Biochemist: The target is a winged helix-turn-helix transcriptional regulator from Actinoplanes, possibly one domain of it: MHDVRVVTEPPTRAIAAISGRWVLQILWVVLHSGGMRFTEIQRRIPGISPPMLSGRLRRLEEDGLLTRVQHAGAPPRVEYSPTPLAEQLRPLLDELGRWSRDHFDPPPGG

The starting design is a 93-residue minibinder: MSEFQKEKRKALEKFRDVLKELFEKYGIEEKFEEIFNDLKDSPEEVPVPYFEANGKSVTVVYLFQDDYWKLGLDVNGEESEFVLKDNGEIEEK

Here is the predicted structure of the unmutated complex.
Amino acid sequence: MHDVRVVTEPPTRAIAAISGRWVLQILWVVLHSGGMRFTEIQRRIPGISPPMLSGRLRRLEEDGLLTRVQHAGAPPRVEYSPTPLAEQLRPLLDELGRWSRDHFDPPPGG
Amino acid sequence: MSEFQKEKRKALEKFRDVLKELFEKYGIEEKFEEIFNDLKDSPEEVPVPYFEANGKSVTVVYLFQDDYWKLGLDVNGEESEFVLKDNGEIEEK
């Protein structure tokens, strides 16, 4: 036969970018709310510690999925917003949400 | 200086000794004064300095949450968290 690895290989780079603990939850929250402050994100994700959230936000920023925006003020308001690249993941997250409803919270009568 | 910034700096001093001891524990004490001053002087609501030292990735987070000032440290995935209690004592979580 042959060894066409591209056809059978998983998308390892994409998987690595979104597979860390809490990463998809953070993306979900930010995509559905727009720019959010650190404490607002943490409140929406029960169980995440501040150091874990900080590390995940930094990694997401390094991967080009979030951007850190500082607005003037006292104190300055720092928000994490999705990038255009992250917005391209929204249909995938929406499909995940629908799949989750279908399997864990199915409609009555099914 | 805002009232929030005054309270933030005042509370941070209560964490000085515990954070210094942690930096010593992880062999990164040469970074302590720089990082502590970064936390103290940061205008941000939630300063989150990050650095690499001695082959370790280190994150510090200082915030006011749930009516308490809290300090978090992560060194290569090993987390430490502390809360400043009403009585002025530092409690490790």

Where do they meet?

Structural biologist: On a target surface made of helical residues, including F38, Q42, P50, S54 and R58, with neighboring strands and loops. In one binder loop, P43 rests on target P76, V46 on F38 and V48 on S54, while E44 and E45 form salt bridges with target R68 and R37. The binder's strands supply the other contacts. All structures and outcomes here are computed, not measured, with each effect judged by comparing predicted interfaces.

Biochemist: Each trial is compared with the parent sequence, the best design so far. What does E44K do?

Structural biologist: Besides pairing with target R68, binder E44 lies against target V78. The variant scores far below the parent sequence. It has no reliable predicted placement, probably because lysine turns an attraction to arginine into a repulsion.

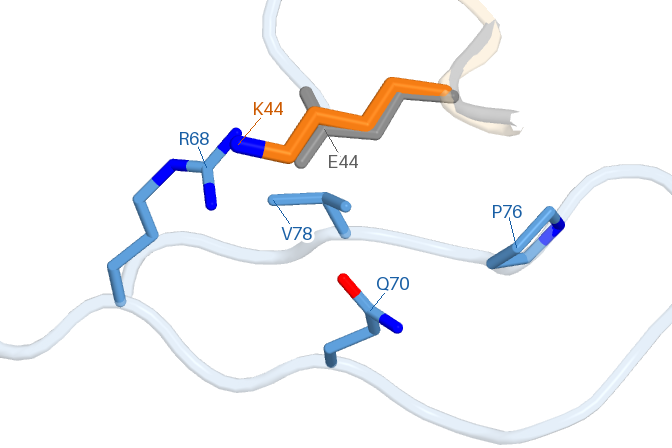
E44K laid onto the earlier design's pose near target R68 and V78, with the old side chain gray, the new one orange and target residues blue. These views use one predicted model apiece and draw its polar contacts as dashes; a bond that most other predictions lack is treated as absent in the text.

Biochemist: What about L63Y together with E81M?

Structural biologist: Binder L63, in strand 2, sits against target F38 and P50; E81, in strand 4, grazes target S49, P50 and P51. The pair scores below the parent sequence, and its docking is uncertain. Tyrosine may be too bulky there, but either substitution could be responsible.

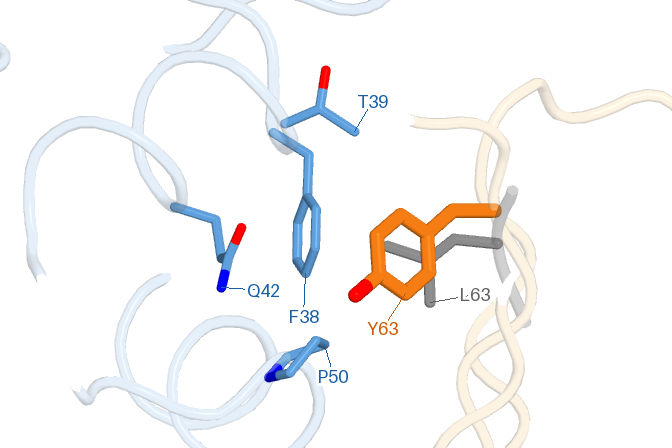
L63Y with target F38, T39, Q42 and P50.

Biochemist: And E79K?

Structural biologist: Binder E79, in strand 4, hydrogen-bonds to target S49. With lysine, the design scores far below the parent sequence and has no dependable pose. A carboxylate can accept a hydrogen bond from serine and lysine's charged amine cannot, which may explain it.

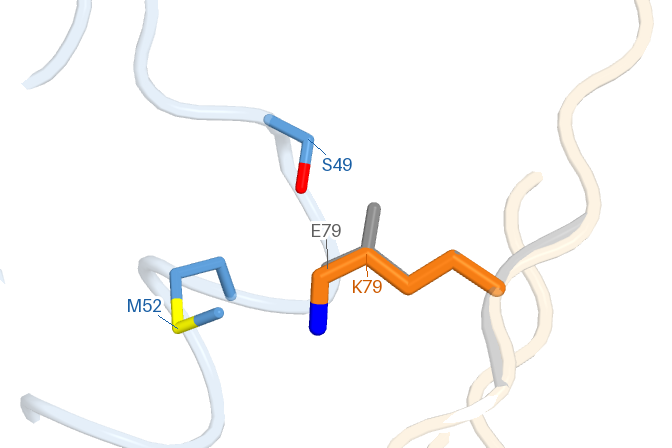
E79K laid onto the earlier design's pose near target S49 and M52.

Biochemist: How does Q5D fare?

Structural biologist: Q5, in the binder's first helix, only brushes target P75. Aspartate scores below the parent sequence, leaving the placement uncertain. So faint a contact explains little, though aspartate can be unfavorable within helices.

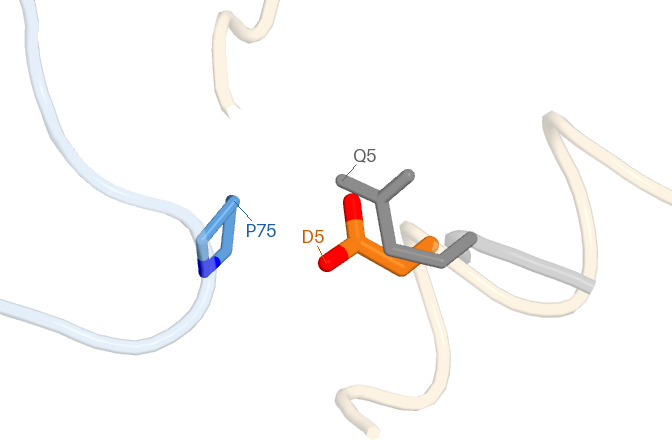
Q5D beside target P75.

Biochemist: What happens with Q65F?

Structural biologist: Binder Q65, in strand 2, makes a hydrogen bond to target Q42. This variant scores above the parent sequence and replaces it. The ring lies against target T39, Q42 and R43, and binder T59 gains a hydrogen bond to target R58. Covering the carbon-rich parts of those polar side chains seems worth more than the original bond.

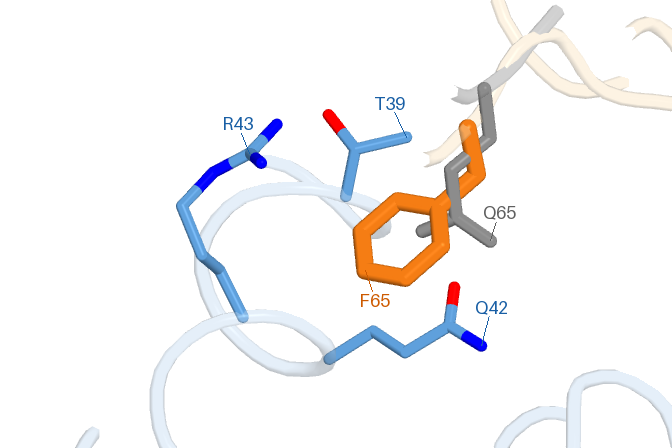
Q65F with target T39, Q42 and R43.

Biochemist: With F65 in place, what does E79D do?

Structural biologist: Binder E79 now touches target P51 as well as bonding to S49. Aspartate scores about level with the parent sequence, which stays. Both contacts survive, suggesting that a shorter carboxylate serves equally well. Binder T59 and V61 also meet target S54, and E81 meets target P50, without evident benefit.

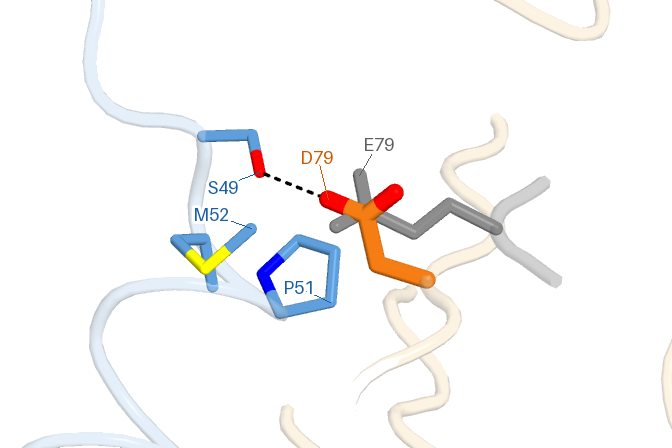
E79D with target S49, P51 and M52.

Biochemist: What about combining V48I and Y50H?

Structural biologist: In this parent sequence, binder V48 only skims target F38, S54 and R68, while Y50, in strand 1, leans on target R58. The combination scores about the same and is not kept. I48 settles against F38 and S54, and H50 still meets R58. Binder V61 and E81 pick up target P51 and P50 respectively, but T59 loses its bond to R58. Gains and losses may cancel.

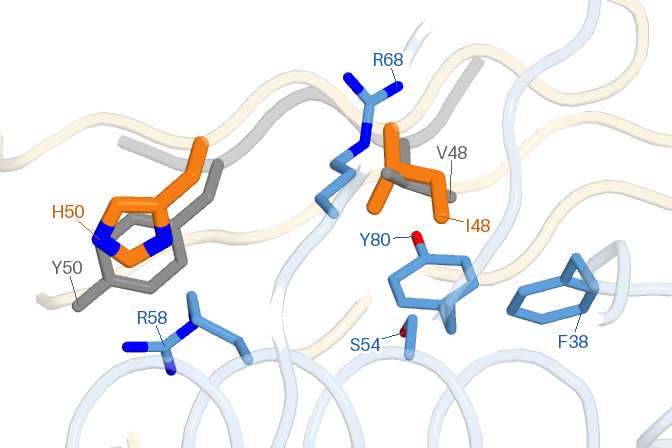
V48I and Y50H with target F38, S54, R58 and R68.

Biochemist: And Y50H alone?

Structural biologist: Again the tyrosine starts against target R58. By itself, histidine scores below the parent sequence. It touches R58 and adds a hydrogen bond to it, while binder T59 loses its own. Tyrosine's larger ring probably suits arginine better, and I48 may have offset this cost in the previous trial.

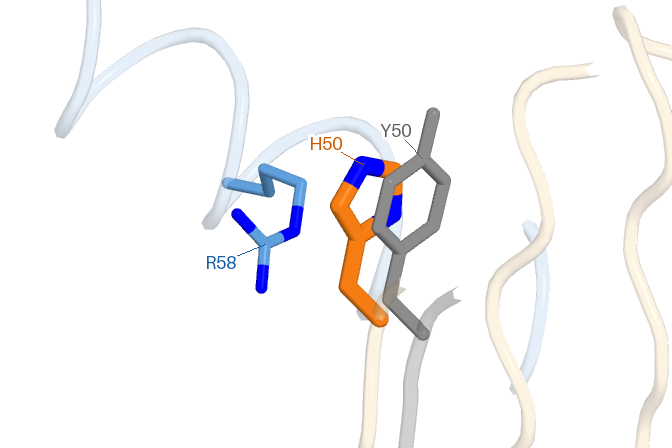
Y50H beside target R58.

Biochemist: What does F65L give?

Structural biologist: Binder F65 covers target T39, Q42 and R43. The leucine version scores below the parent sequence. It keeps T39 and R43 but misses Q42, so the ring's breadth appears to matter beyond simply being hydrophobic.

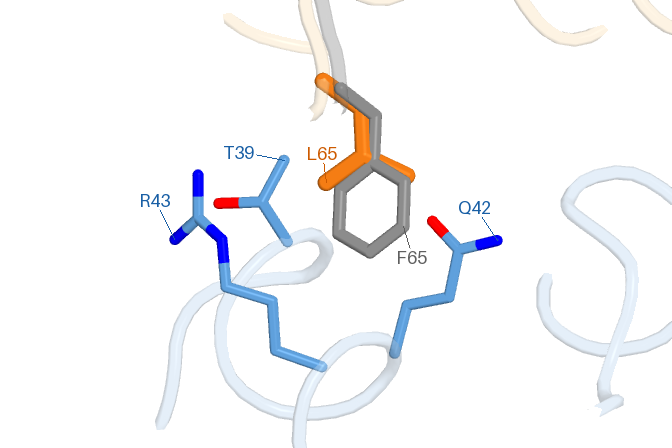
F65L with target T39, Q42 and R43.

Biochemist: And next door, F64N?

Structural biologist: Binder F64 has only a glancing contact with target T39. Asparagine scores far below the parent sequence, with no trustworthy pose. That contact cannot readily account for it. Neighboring strand residues usually point in opposite directions, so F64 may support the binder's own core.

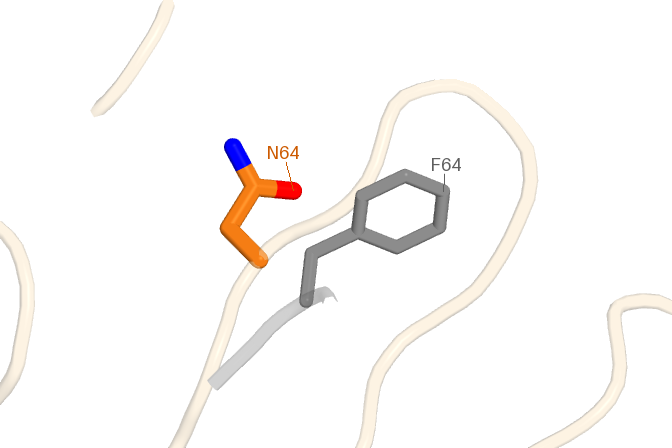
F64N, with no target residue close enough to be drawn.

Biochemist: How about E33D?

Structural biologist: E33, in the binder's second helix, has no persistent contact with the target. The variant scores on a par with the parent sequence and is set aside. Aspartate makes no steady contact either and preserves the charge, which fits a neutral result.

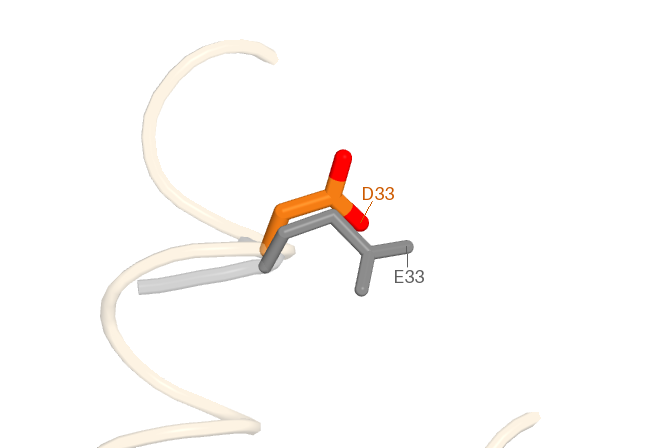
E33D, with no target residue near enough to show.

Biochemist: What if the substitution is E79Y?

Structural biologist: That replaces the binder glutamate at target S49 and P51. The result scores far below the parent sequence, and the complex cannot be placed with confidence. Since aspartate is tolerated while lysine and tyrosine are not, this spot seems to need a modestly sized acidic group.

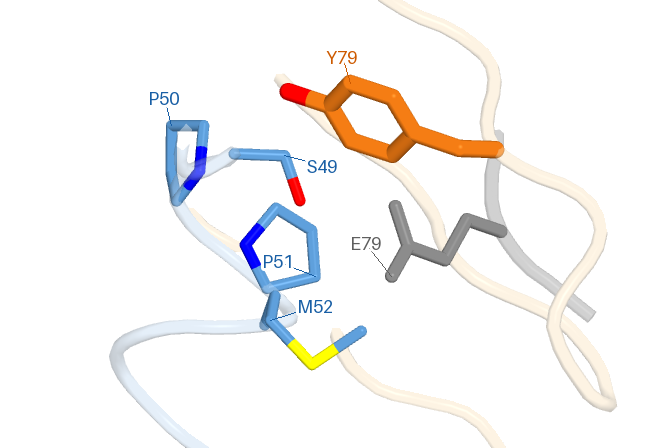
E79Y with target S49, P50, P51 and M52.

Biochemist: What comes of L63K?

Structural biologist: Binder L63 nestles against target F38 and P50. Lysine scores far below the parent sequence and yields no convincing pose. Putting a charge against two nonpolar rings is probably costly, and leucine's branched shape is lost too.

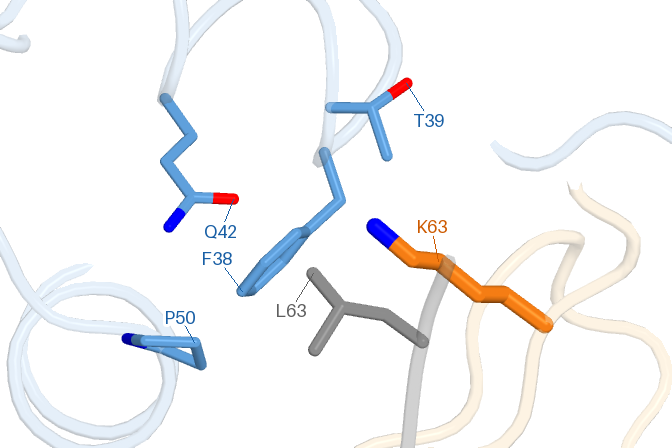
L63K with target F38, T39, Q42 and P50.

Biochemist: What about V48I with T59I?

Structural biologist: Binder V48 lightly touches target F38, S54 and R68, and T59, in strand 2, hydrogen-bonds to target R58. Together they score above the parent sequence, and both are carried forward. I48 presses against F38 and S54, I59 trades the hydrogen bond for contact with S54, and binder V61 reaches target P51. The isoleucines likely fill space around the small serine, though neither is tested alone.

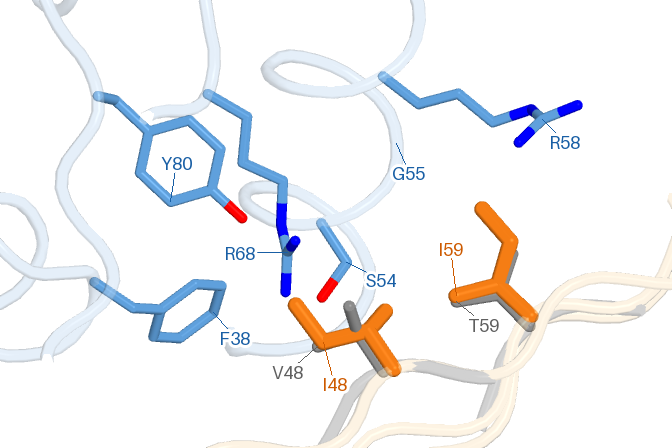
V48I and T59I with target F38, S54, G55 and R58.

Biochemist: How does Y50H behave in this background?

Structural biologist: Binder Y50 still rests on target R58. Histidine scores below the new parent sequence. It touches and hydrogen-bonds to R58, but binder I59 loses target S54 and V61 loses P51. Tyrosine may help keep the neighboring strand seated.

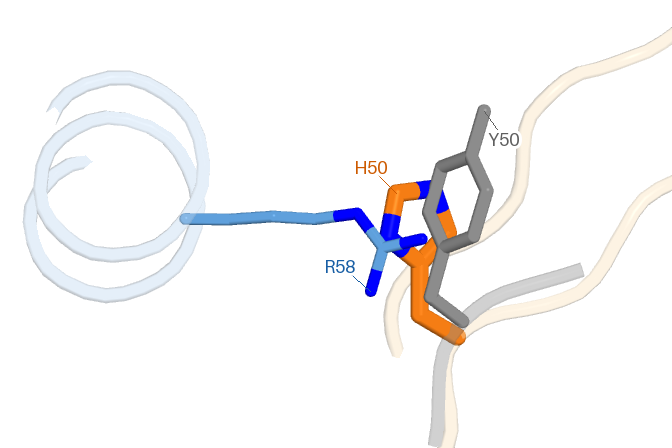
Y50H next to target R58.

Biochemist: And G77E?

Structural biologist: G77 lies in a binder loop without lasting target contact. The variant scores roughly even with the parent sequence, so glycine stays. Glutamate finds no steady partner on the target, and the loop apparently accommodates it.

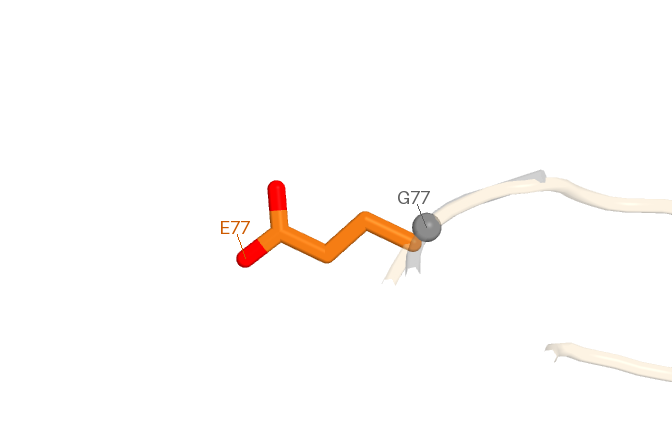
G77E, with no target residue within drawing range.

Biochemist: What does L63M do?

Structural biologist: The binder leucine again starts against target F38 and P50. Methionine scores far below the parent sequence. It keeps both contacts, though binder V61 loses target P51, which hardly explains so large a drop. Leucine's branched shape may fit in a way that a flexible, unbranched chain cannot.

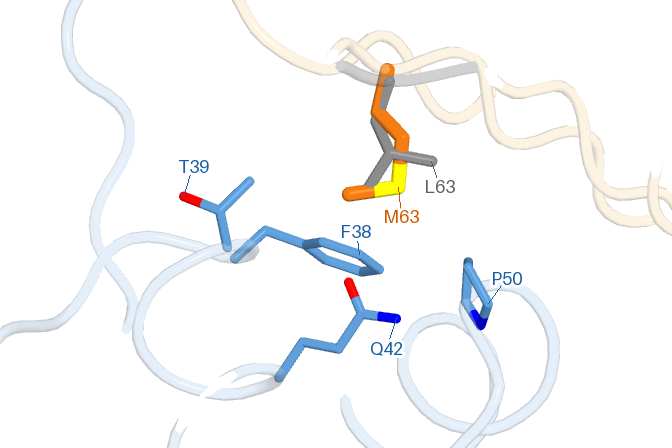
L63M with target F38, T39, Q42 and P50.

Biochemist: What about Y50H paired with Y68E?

Structural biologist: Binder Y50 contacts target R58, whereas binder Y68, in strand 3, has no regular target partner. This pair scores below the parent sequence. H50 touches and bonds to R58, E68 makes no steady contact, and binder I59 loses target S54. The outcome resembles Y50H alone, so there is no clear sign of what Y68E contributes.

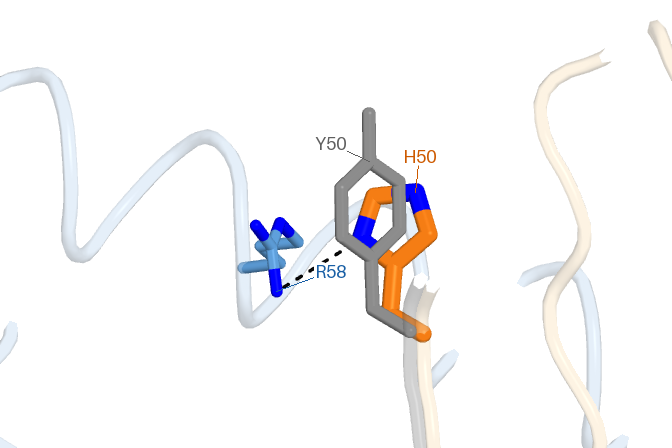
Y50H with target R58.

Biochemist: And K70Q?

Structural biologist: Binder K70, also in strand 3, makes no consistent target contact. Glutamine scores above the parent sequence and is retained. It just grazes target P50, too little to explain the gain. Removing a positive charge near an arginine-rich surface might help.

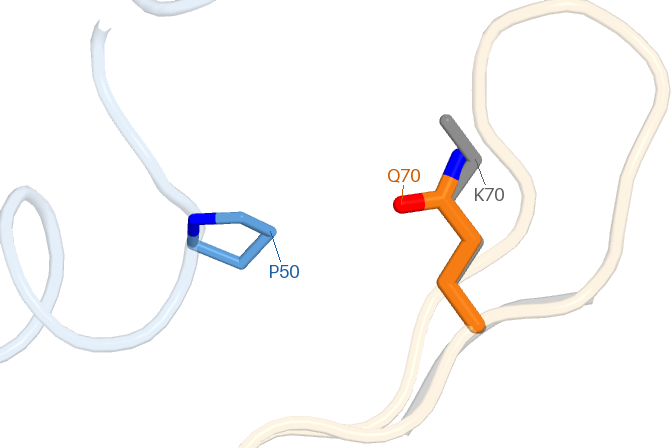
K70Q near target P50.

Biochemist: Which design comes out best overall?

Structural biologist: The one carrying V48I, T59I, Q65F and K70Q: MSEFQKEKRKALEKFRDVLKELFEKYGIEEKFEEIFNDLKDSPEEVPIPYFEANGKSVIVVYLFFDDYWQLGLDVNGEESEFVLKDNGEIEEK

It scores far above the starting design, and its interface is predicted with confidence.

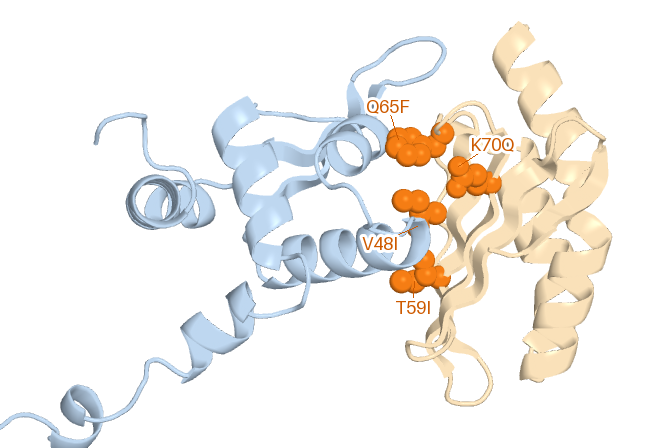
The whole final complex, with the target pale blue, the binder pale orange and side chains that differ from the start as orange spheres.

Biochemist: So what does this target want from a binder?

Structural biologist: The predictions favor a closely fitted hydrophobic center. Binder L63 meets target F38 and P50, and leucine is preferred over methionine or lysine. Around it, V46 and V61 add nonpolar contact, and isoleucines at 48 and 59 are favored as a pair around target S54. Broad aromatic rings suit the flanks: binder F65 across target T39, Q42 and R43, and Y50 against target R58.

Acidic groups complete the interface, with binder E44 facing target R68, and glutamate or aspartate at 79 facing target S49. The E45 salt bridge to target R37 persists, although no trial tests it. Binder position 70 does better with glutamine than lysine.

The predictions argue against lysine at binder 44 or 79, tyrosine at 79, and smaller side chains such as histidine at 50 or leucine at 65, even when histidine adds a hydrogen bond. They also favor leaving binder F64 and Q5 in place, despite how little either touches the target.